Student: The target is a TfoX N-terminal domain-containing protein from Terriglobia.

Target sequence: MPNKKEYLEFVTDWLAPLGEISERGMMGGHVLYCDGVVFALVANNVLYLKADDVTRPRFEALGLGPFRPFPDNPGTMQFHLPPAEFFEDSEVMEEWGWAAVEVGRRAQAKRKPKGPRGRKKK

Starting minibinder: SEEEVLKKVDKLVEEDDYKGAFEVLFAVSDEELKSKVFRRMVKYKIEKARINKKEALEKLYEKGLKEFADSKGLDDEDIKQFFKIFEKELEKNQ

All structures and effects here come from computation, not experiment.

Does Lys34Ala make this a better or a worse binder?

Tutor: A better one, by prediction, so it is kept. In binder helix 3, Lys34 hydrogen-bonds to the backbone of target Met27 and lies against target Phe70, whereas alanine only grazes Met27. Binder Phe86 now reaches Met27, perhaps using the freed space, and binder Asp70 gains a backbone hydrogen bond to target Arg111.

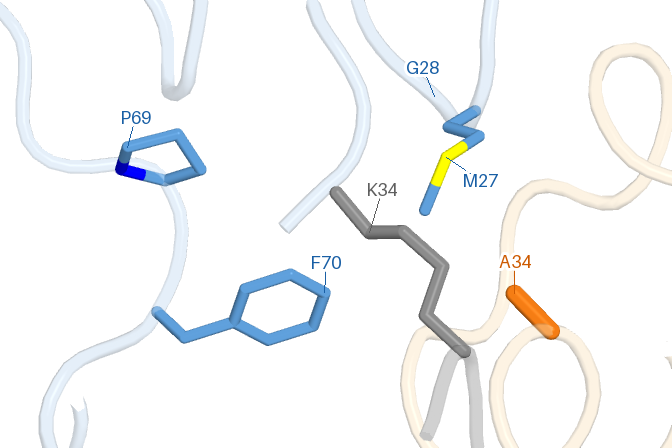
Lys34Ala, with the old side chain gray, the new one orange, and target residues including Met27 and Phe70 blue. Each close-up shows one of several predicted models, with close polar atoms joined by dashes; the text goes by what most predictions agree on, which may be fewer bonds.

Student: Should I expect Gln81Pro to leave binding intact, or change it?

Tutor: Expect a change for the worse, so Gln81 stays. Its hydrogen bond to the backbone of target Gln78 disappears, and binder Asp78 and Ile85 also lose contacts. Proline probably distorts helix 5, which carries these binder residues.

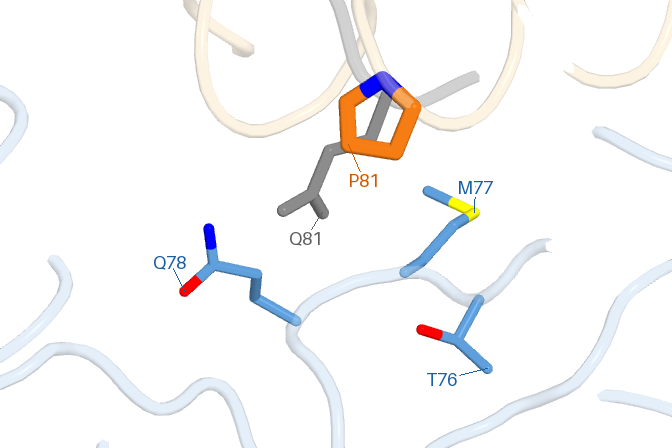
Gln81Pro beside target Thr76, Met77 and Gln78.

Student: Summarise the binding consequence of Glu31Gln.

Tutor: Enhanced binding is predicted, and the substitution carries forward. Both side chains rest against target Phe70 from helix 3, but a neutral amide may suit that ring better than a charge. Binder Lys92 also picks up a hydrogen bond to the backbone of target Asp72.

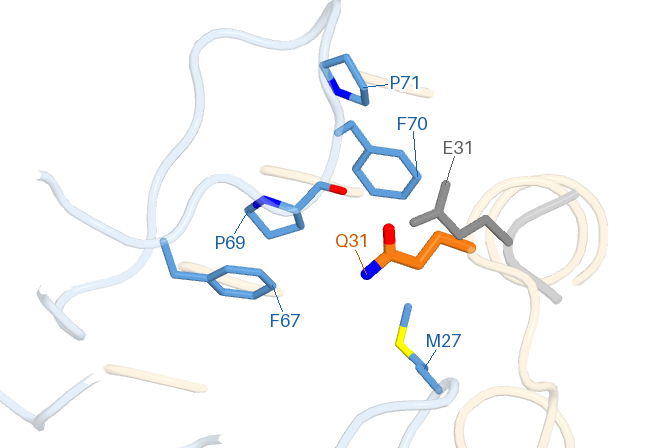
Glu31Gln near target Pro69, Phe70 and Pro71.

Student: Does Phe82Asn give a better or a worse binder?

Tutor: A far worse one in the model, so it is dropped. Phe82, in helix 5, nestles against target Met27 and Met77. With asparagine the binder shifts, placing this residue along the target loop from Pro69 to Thr76, and binder Asp75 and Asp78 lose their salt bridges to target Lys50. The ring appears to be a hydrophobic anchor.

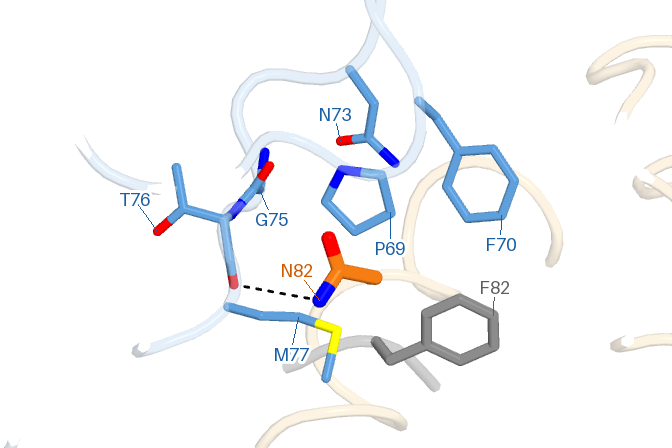
Phe82Asn near target Pro69, Phe70 and Thr76, with the old binder laid onto the new pose.

Student: Would Lys72Glu leave binding intact?

Tutor: It changes predicted binding for the better and joins the best design so far. Lys72, in helix 4, puts a positive charge beside target Arg24. Glutamate forms a salt bridge there while keeping the contacts with target Met26 and Tyr33. Turning repulsion into attraction likely explains the gain.

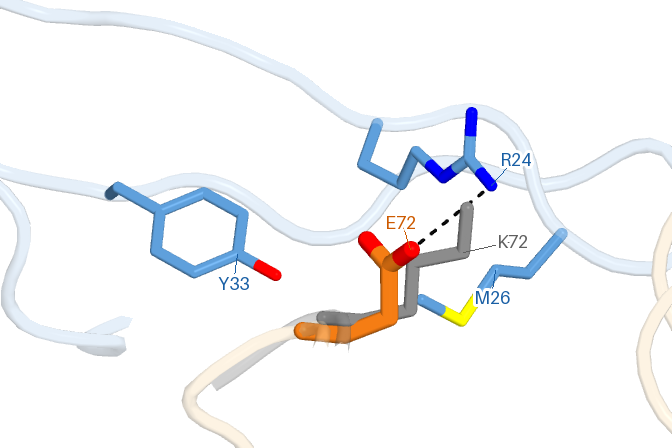
Lys72Glu with target Arg24, Met26 and Tyr33.

Student: What is the consequence of Gln31Asn?

Tutor: Reduced binding is predicted, so glutamine remains. Either amide hydrogen-bonds to the backbone of target Pro69. With the shorter one, new contacts form nearby, but binder Phe68, Glu72 and Leu74 all come away from target Met26, which may outweigh them.

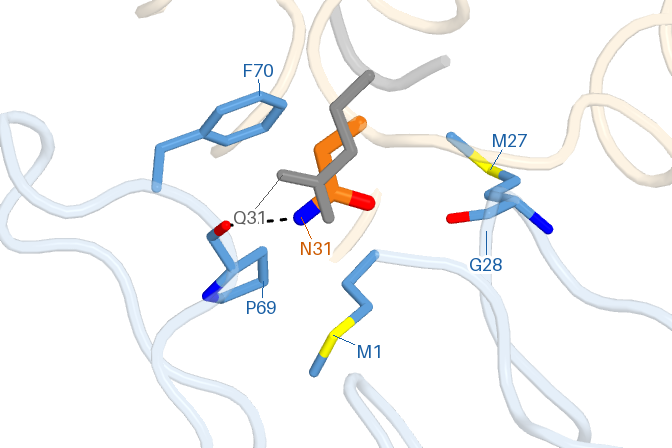
Gln31Asn near target Met27, Pro69 and Phe70.

Student: Is the Asp75Tyr/Phe86Lys design better or worse?

Tutor: Far worse by prediction, and neither substitution is kept. Binder Asp75, in a loop, pairs with target Lys50, while Phe86 in helix 5 touches target Met27 and Phe70. The variant cannot be placed reliably, so its contacts are unknown. Removing the acid or putting a charge in a hydrophobic patch could each hurt.

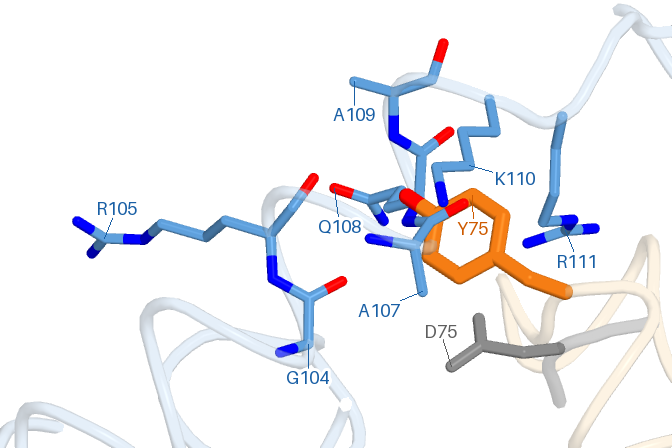
Asp75Tyr near target Ala107 and Arg111, with the variant laid onto the earlier design's pose.

Student: Should I expect Asp75Pro/Glu89Lys to change binding?

Tutor: Yes, expect it to be much weaker, so both are discarded. Proline touches target Val38 but gives up the salt bridge to target Lys50. In helix 5, Glu89 lies against target Phe70 and hydrogen-bonds to target Asn73, whereas lysine finds no lasting partner. This design cannot separate the two effects.

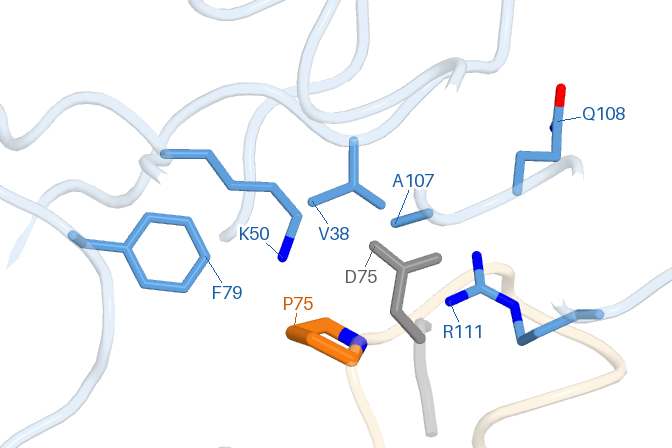
Asp75Pro near target Val38, Lys50 and Ala107.

Student: Summarise what Lys88Arg does to binding.

Tutor: Predicted binding is essentially unaltered, and lysine stays. From helix 5, Lys88 only brushes target Asn73 in this comparison. Arginine settles against target Asn73 and Pro74, but binder Gln81 loses its packing against target Gln78, possibly offsetting that.

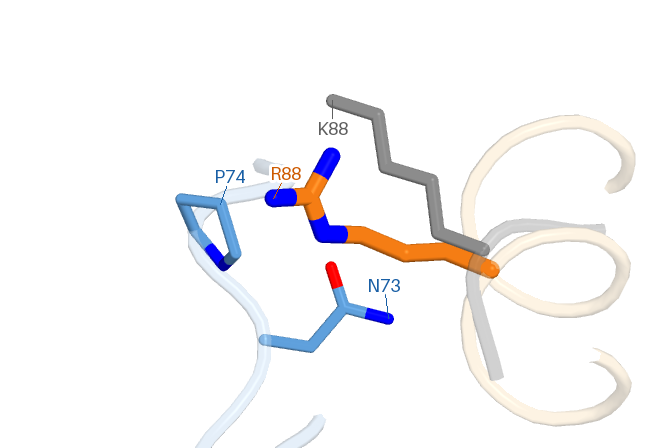
Lys88Arg beside target Asn73 and Pro74.

Student: Does Lys92Asn make a better or a worse binder?

Tutor: A worse one, as modelled, so it is set aside. Lys92, just past helix 5, leans on target Asp72 and hydrogen-bonds to its backbone. Asparagine merely skims target Asp72 and Asn73, and is probably too short to make that bond.

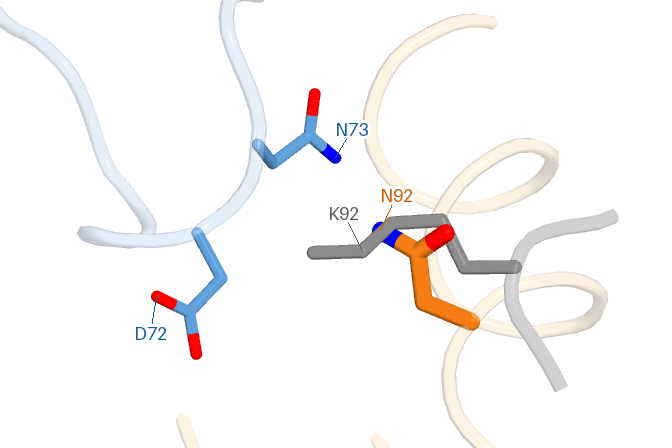
Lys92Asn beside target Asp72 and Asn73.

Student: Does Asp30Asn/Glu32Tyr leave binding intact, or change it?

Tutor: The predicted change is for the better, and both carry forward. Neither acid has a steady target contact. Now Asn30, in a binder loop, lightly touches target Met27 and Gly28, while Tyr32 in helix 3 meets target Phe70, as does binder Ser35. Aromatic packing or reduced negative charge may help, but neither substitution can be credited alone.

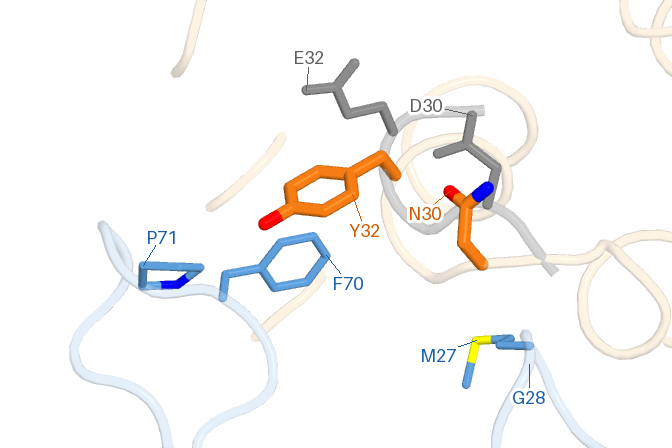
Asp30Asn/Glu32Tyr with target Met27, Gly28, Phe70 and Pro71.

Student: What is the binding consequence of Asp70Trp?

Tutor: Computed binding is about the same, so aspartate remains. Asp70, in helix 4, forms a salt bridge with target Arg111. Tryptophan instead bonds to that arginine through its backbone and spreads over target Arg111, Lys112, Pro113 and Gly118. The broader contact seems only to compensate for the lost charge pair.

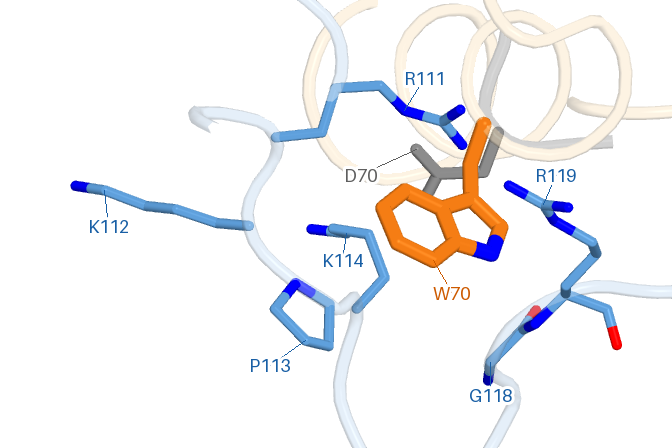
Asp70Trp near target Arg111, Lys112, Pro113 and Gly118.

Student: Is the binder better or worse with Leu74Met?

Tutor: Worse, by prediction, so leucine stays. Both residues touch target Met26 from a binder loop. With methionine, the backbone hydrogen bond to target Arg111 goes, and binder Phe68 also leaves Met26. A more flexible side chain may hold this patch together less well.

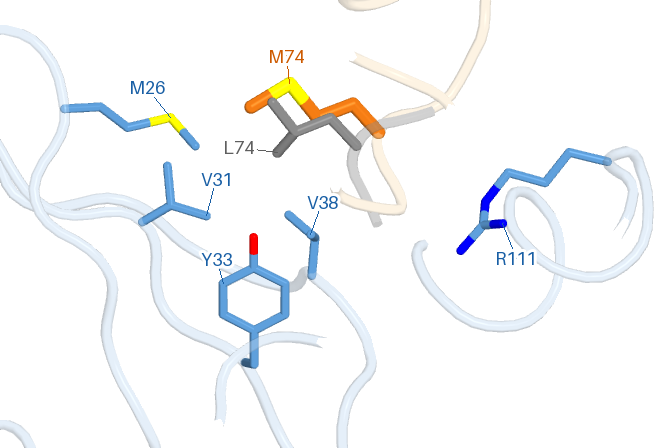
Leu74Met near target Met26, Val38 and Arg111.

Student: Should I expect Glu89Met to leave binding intact, or change it?

Tutor: Expect a large change for the worse, so glutamate stays. Methionine still rests against target Phe70 but loses the hydrogen bond to target Asn73, and binder Tyr32 and Ser35 come away from Phe70. This position seems to need a side chain that can accept that bond, which would fit the earlier lysine design too.

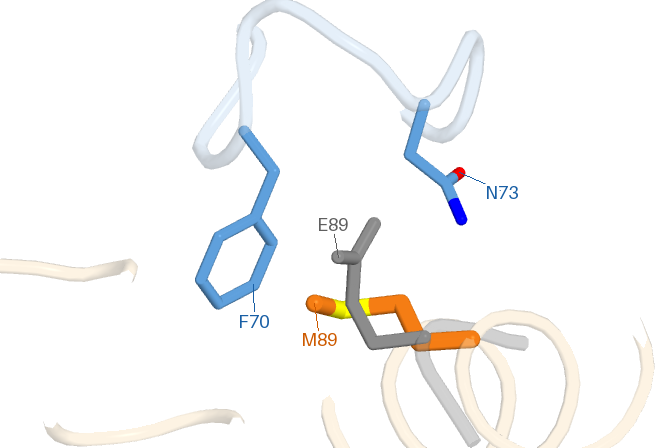
Glu89Met beside target Phe70 and Asn73.

Student: Summarise the binding consequence of Leu74Phe.

Tutor: Binding is predicted to be essentially unaltered, and the best design so far stands. Like methionine at this position, phenylalanine lacks the bond to target Arg111, but it covers target Val31 and Val38 as well as Met26. That extra hydrophobic contact may supply compensation that methionine does not.

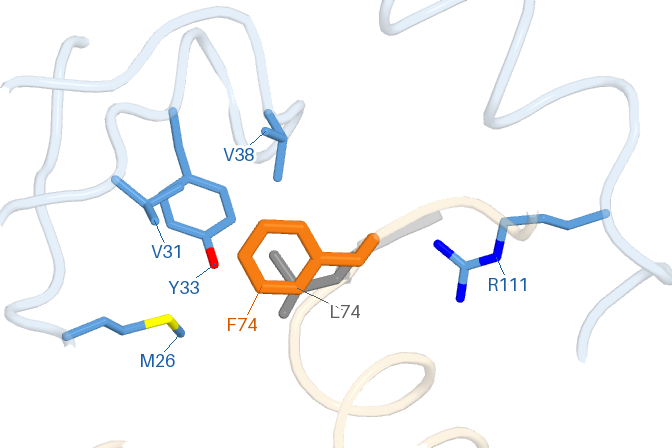
Leu74Phe near target Met26, Val31 and Val38.

Student: Does Gln81Ser give a better or a worse binder?

Tutor: Neither; it stays comparable in the model, so glutamine is retained. Gln81 lies against target Met77 and Gln78 and bonds to the latter's backbone, while serine hardly reaches target Thr76 and Met77. Those glutamine contacts therefore look dispensable.

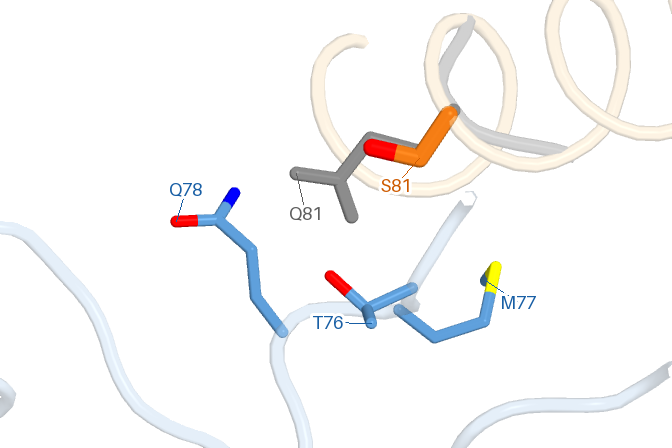
Gln81Ser beside target Thr76, Met77 and Gln78.

Student: Would Gln81Leu leave binding intact, or change it?

Tutor: It changes predicted binding greatly for the worse and is dropped. Leucine sits against target Thr76 instead of Met77 and Gln78. Meanwhile binder Gln31 loses its bond to the backbone of target Pro69, and binder Tyr32 and Ser35 leave target Phe70. Since serine is tolerated, the likelier problem is a branched hydrophobic group disturbing how this target loop sits.

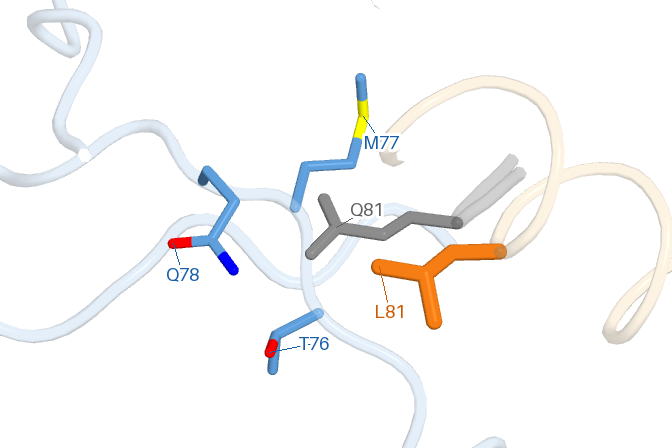
Gln81Leu beside target Thr76, Met77 and Gln78.

Student: Which design is best overall?

Tutor: The one carrying Asp30Asn/Glu31Gln/Glu32Tyr/Lys34Ala/Lys72Glu. It is predicted to bind far better than the start, with a confidently modelled interface.

Final sequence: SEEEVLKKVDKLVEEDDYKGAFEVLFAVSNQYLASKVFRRMVKYKIEKARINKKEALEKLYEKGLKEFADSEGLDDEDIKQFFKIFEKELEKNQ

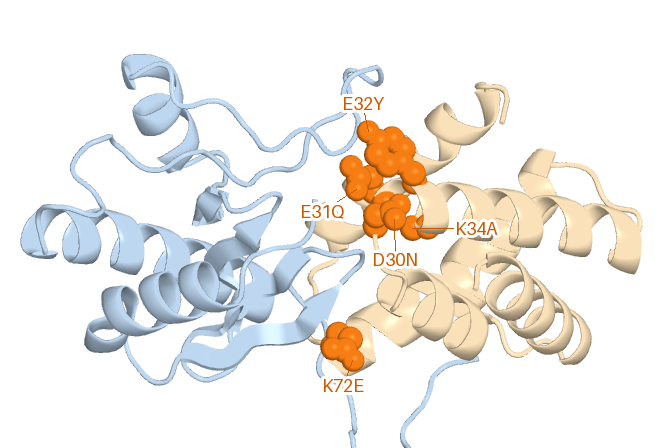
The final complex, with the target pale blue, the binder pale orange, and side chains that differ from the start as orange spheres.

Student: What does this target want from a binder?

Tutor: The predictions favor hydrophobic cover for target Met26, Met27, Phe70 and Met77, supplied by binder Phe26, Phe68, Phe82, Ile85 and Phe86, with leucine or phenylalanine at 74. Where binder helix 3 approaches target Met27 and Phe70, they favor uncharged residues: Gln31, a small Ala34, and Asn30 with Tyr32 as a pair.

Around that patch, they favor acids facing the target's basic residues: binder Glu72 for target Arg24, and binder Asp75 and Asp78 for target Lys50. Binder Glu89 and Lys92 supply hydrogen bonds to target Asn73 and Asp72, respectively, while binder positions 70 and 88 allow some variation.

On the binder, the predictions advise against a positive charge at 72, a small polar residue at 82, proline or leucine at 81, methionine at 74 or 89, and shortening 31 or 92 to asparagine. Replacing Asp75 also looks risky, though that evidence comes only from paired substitutions.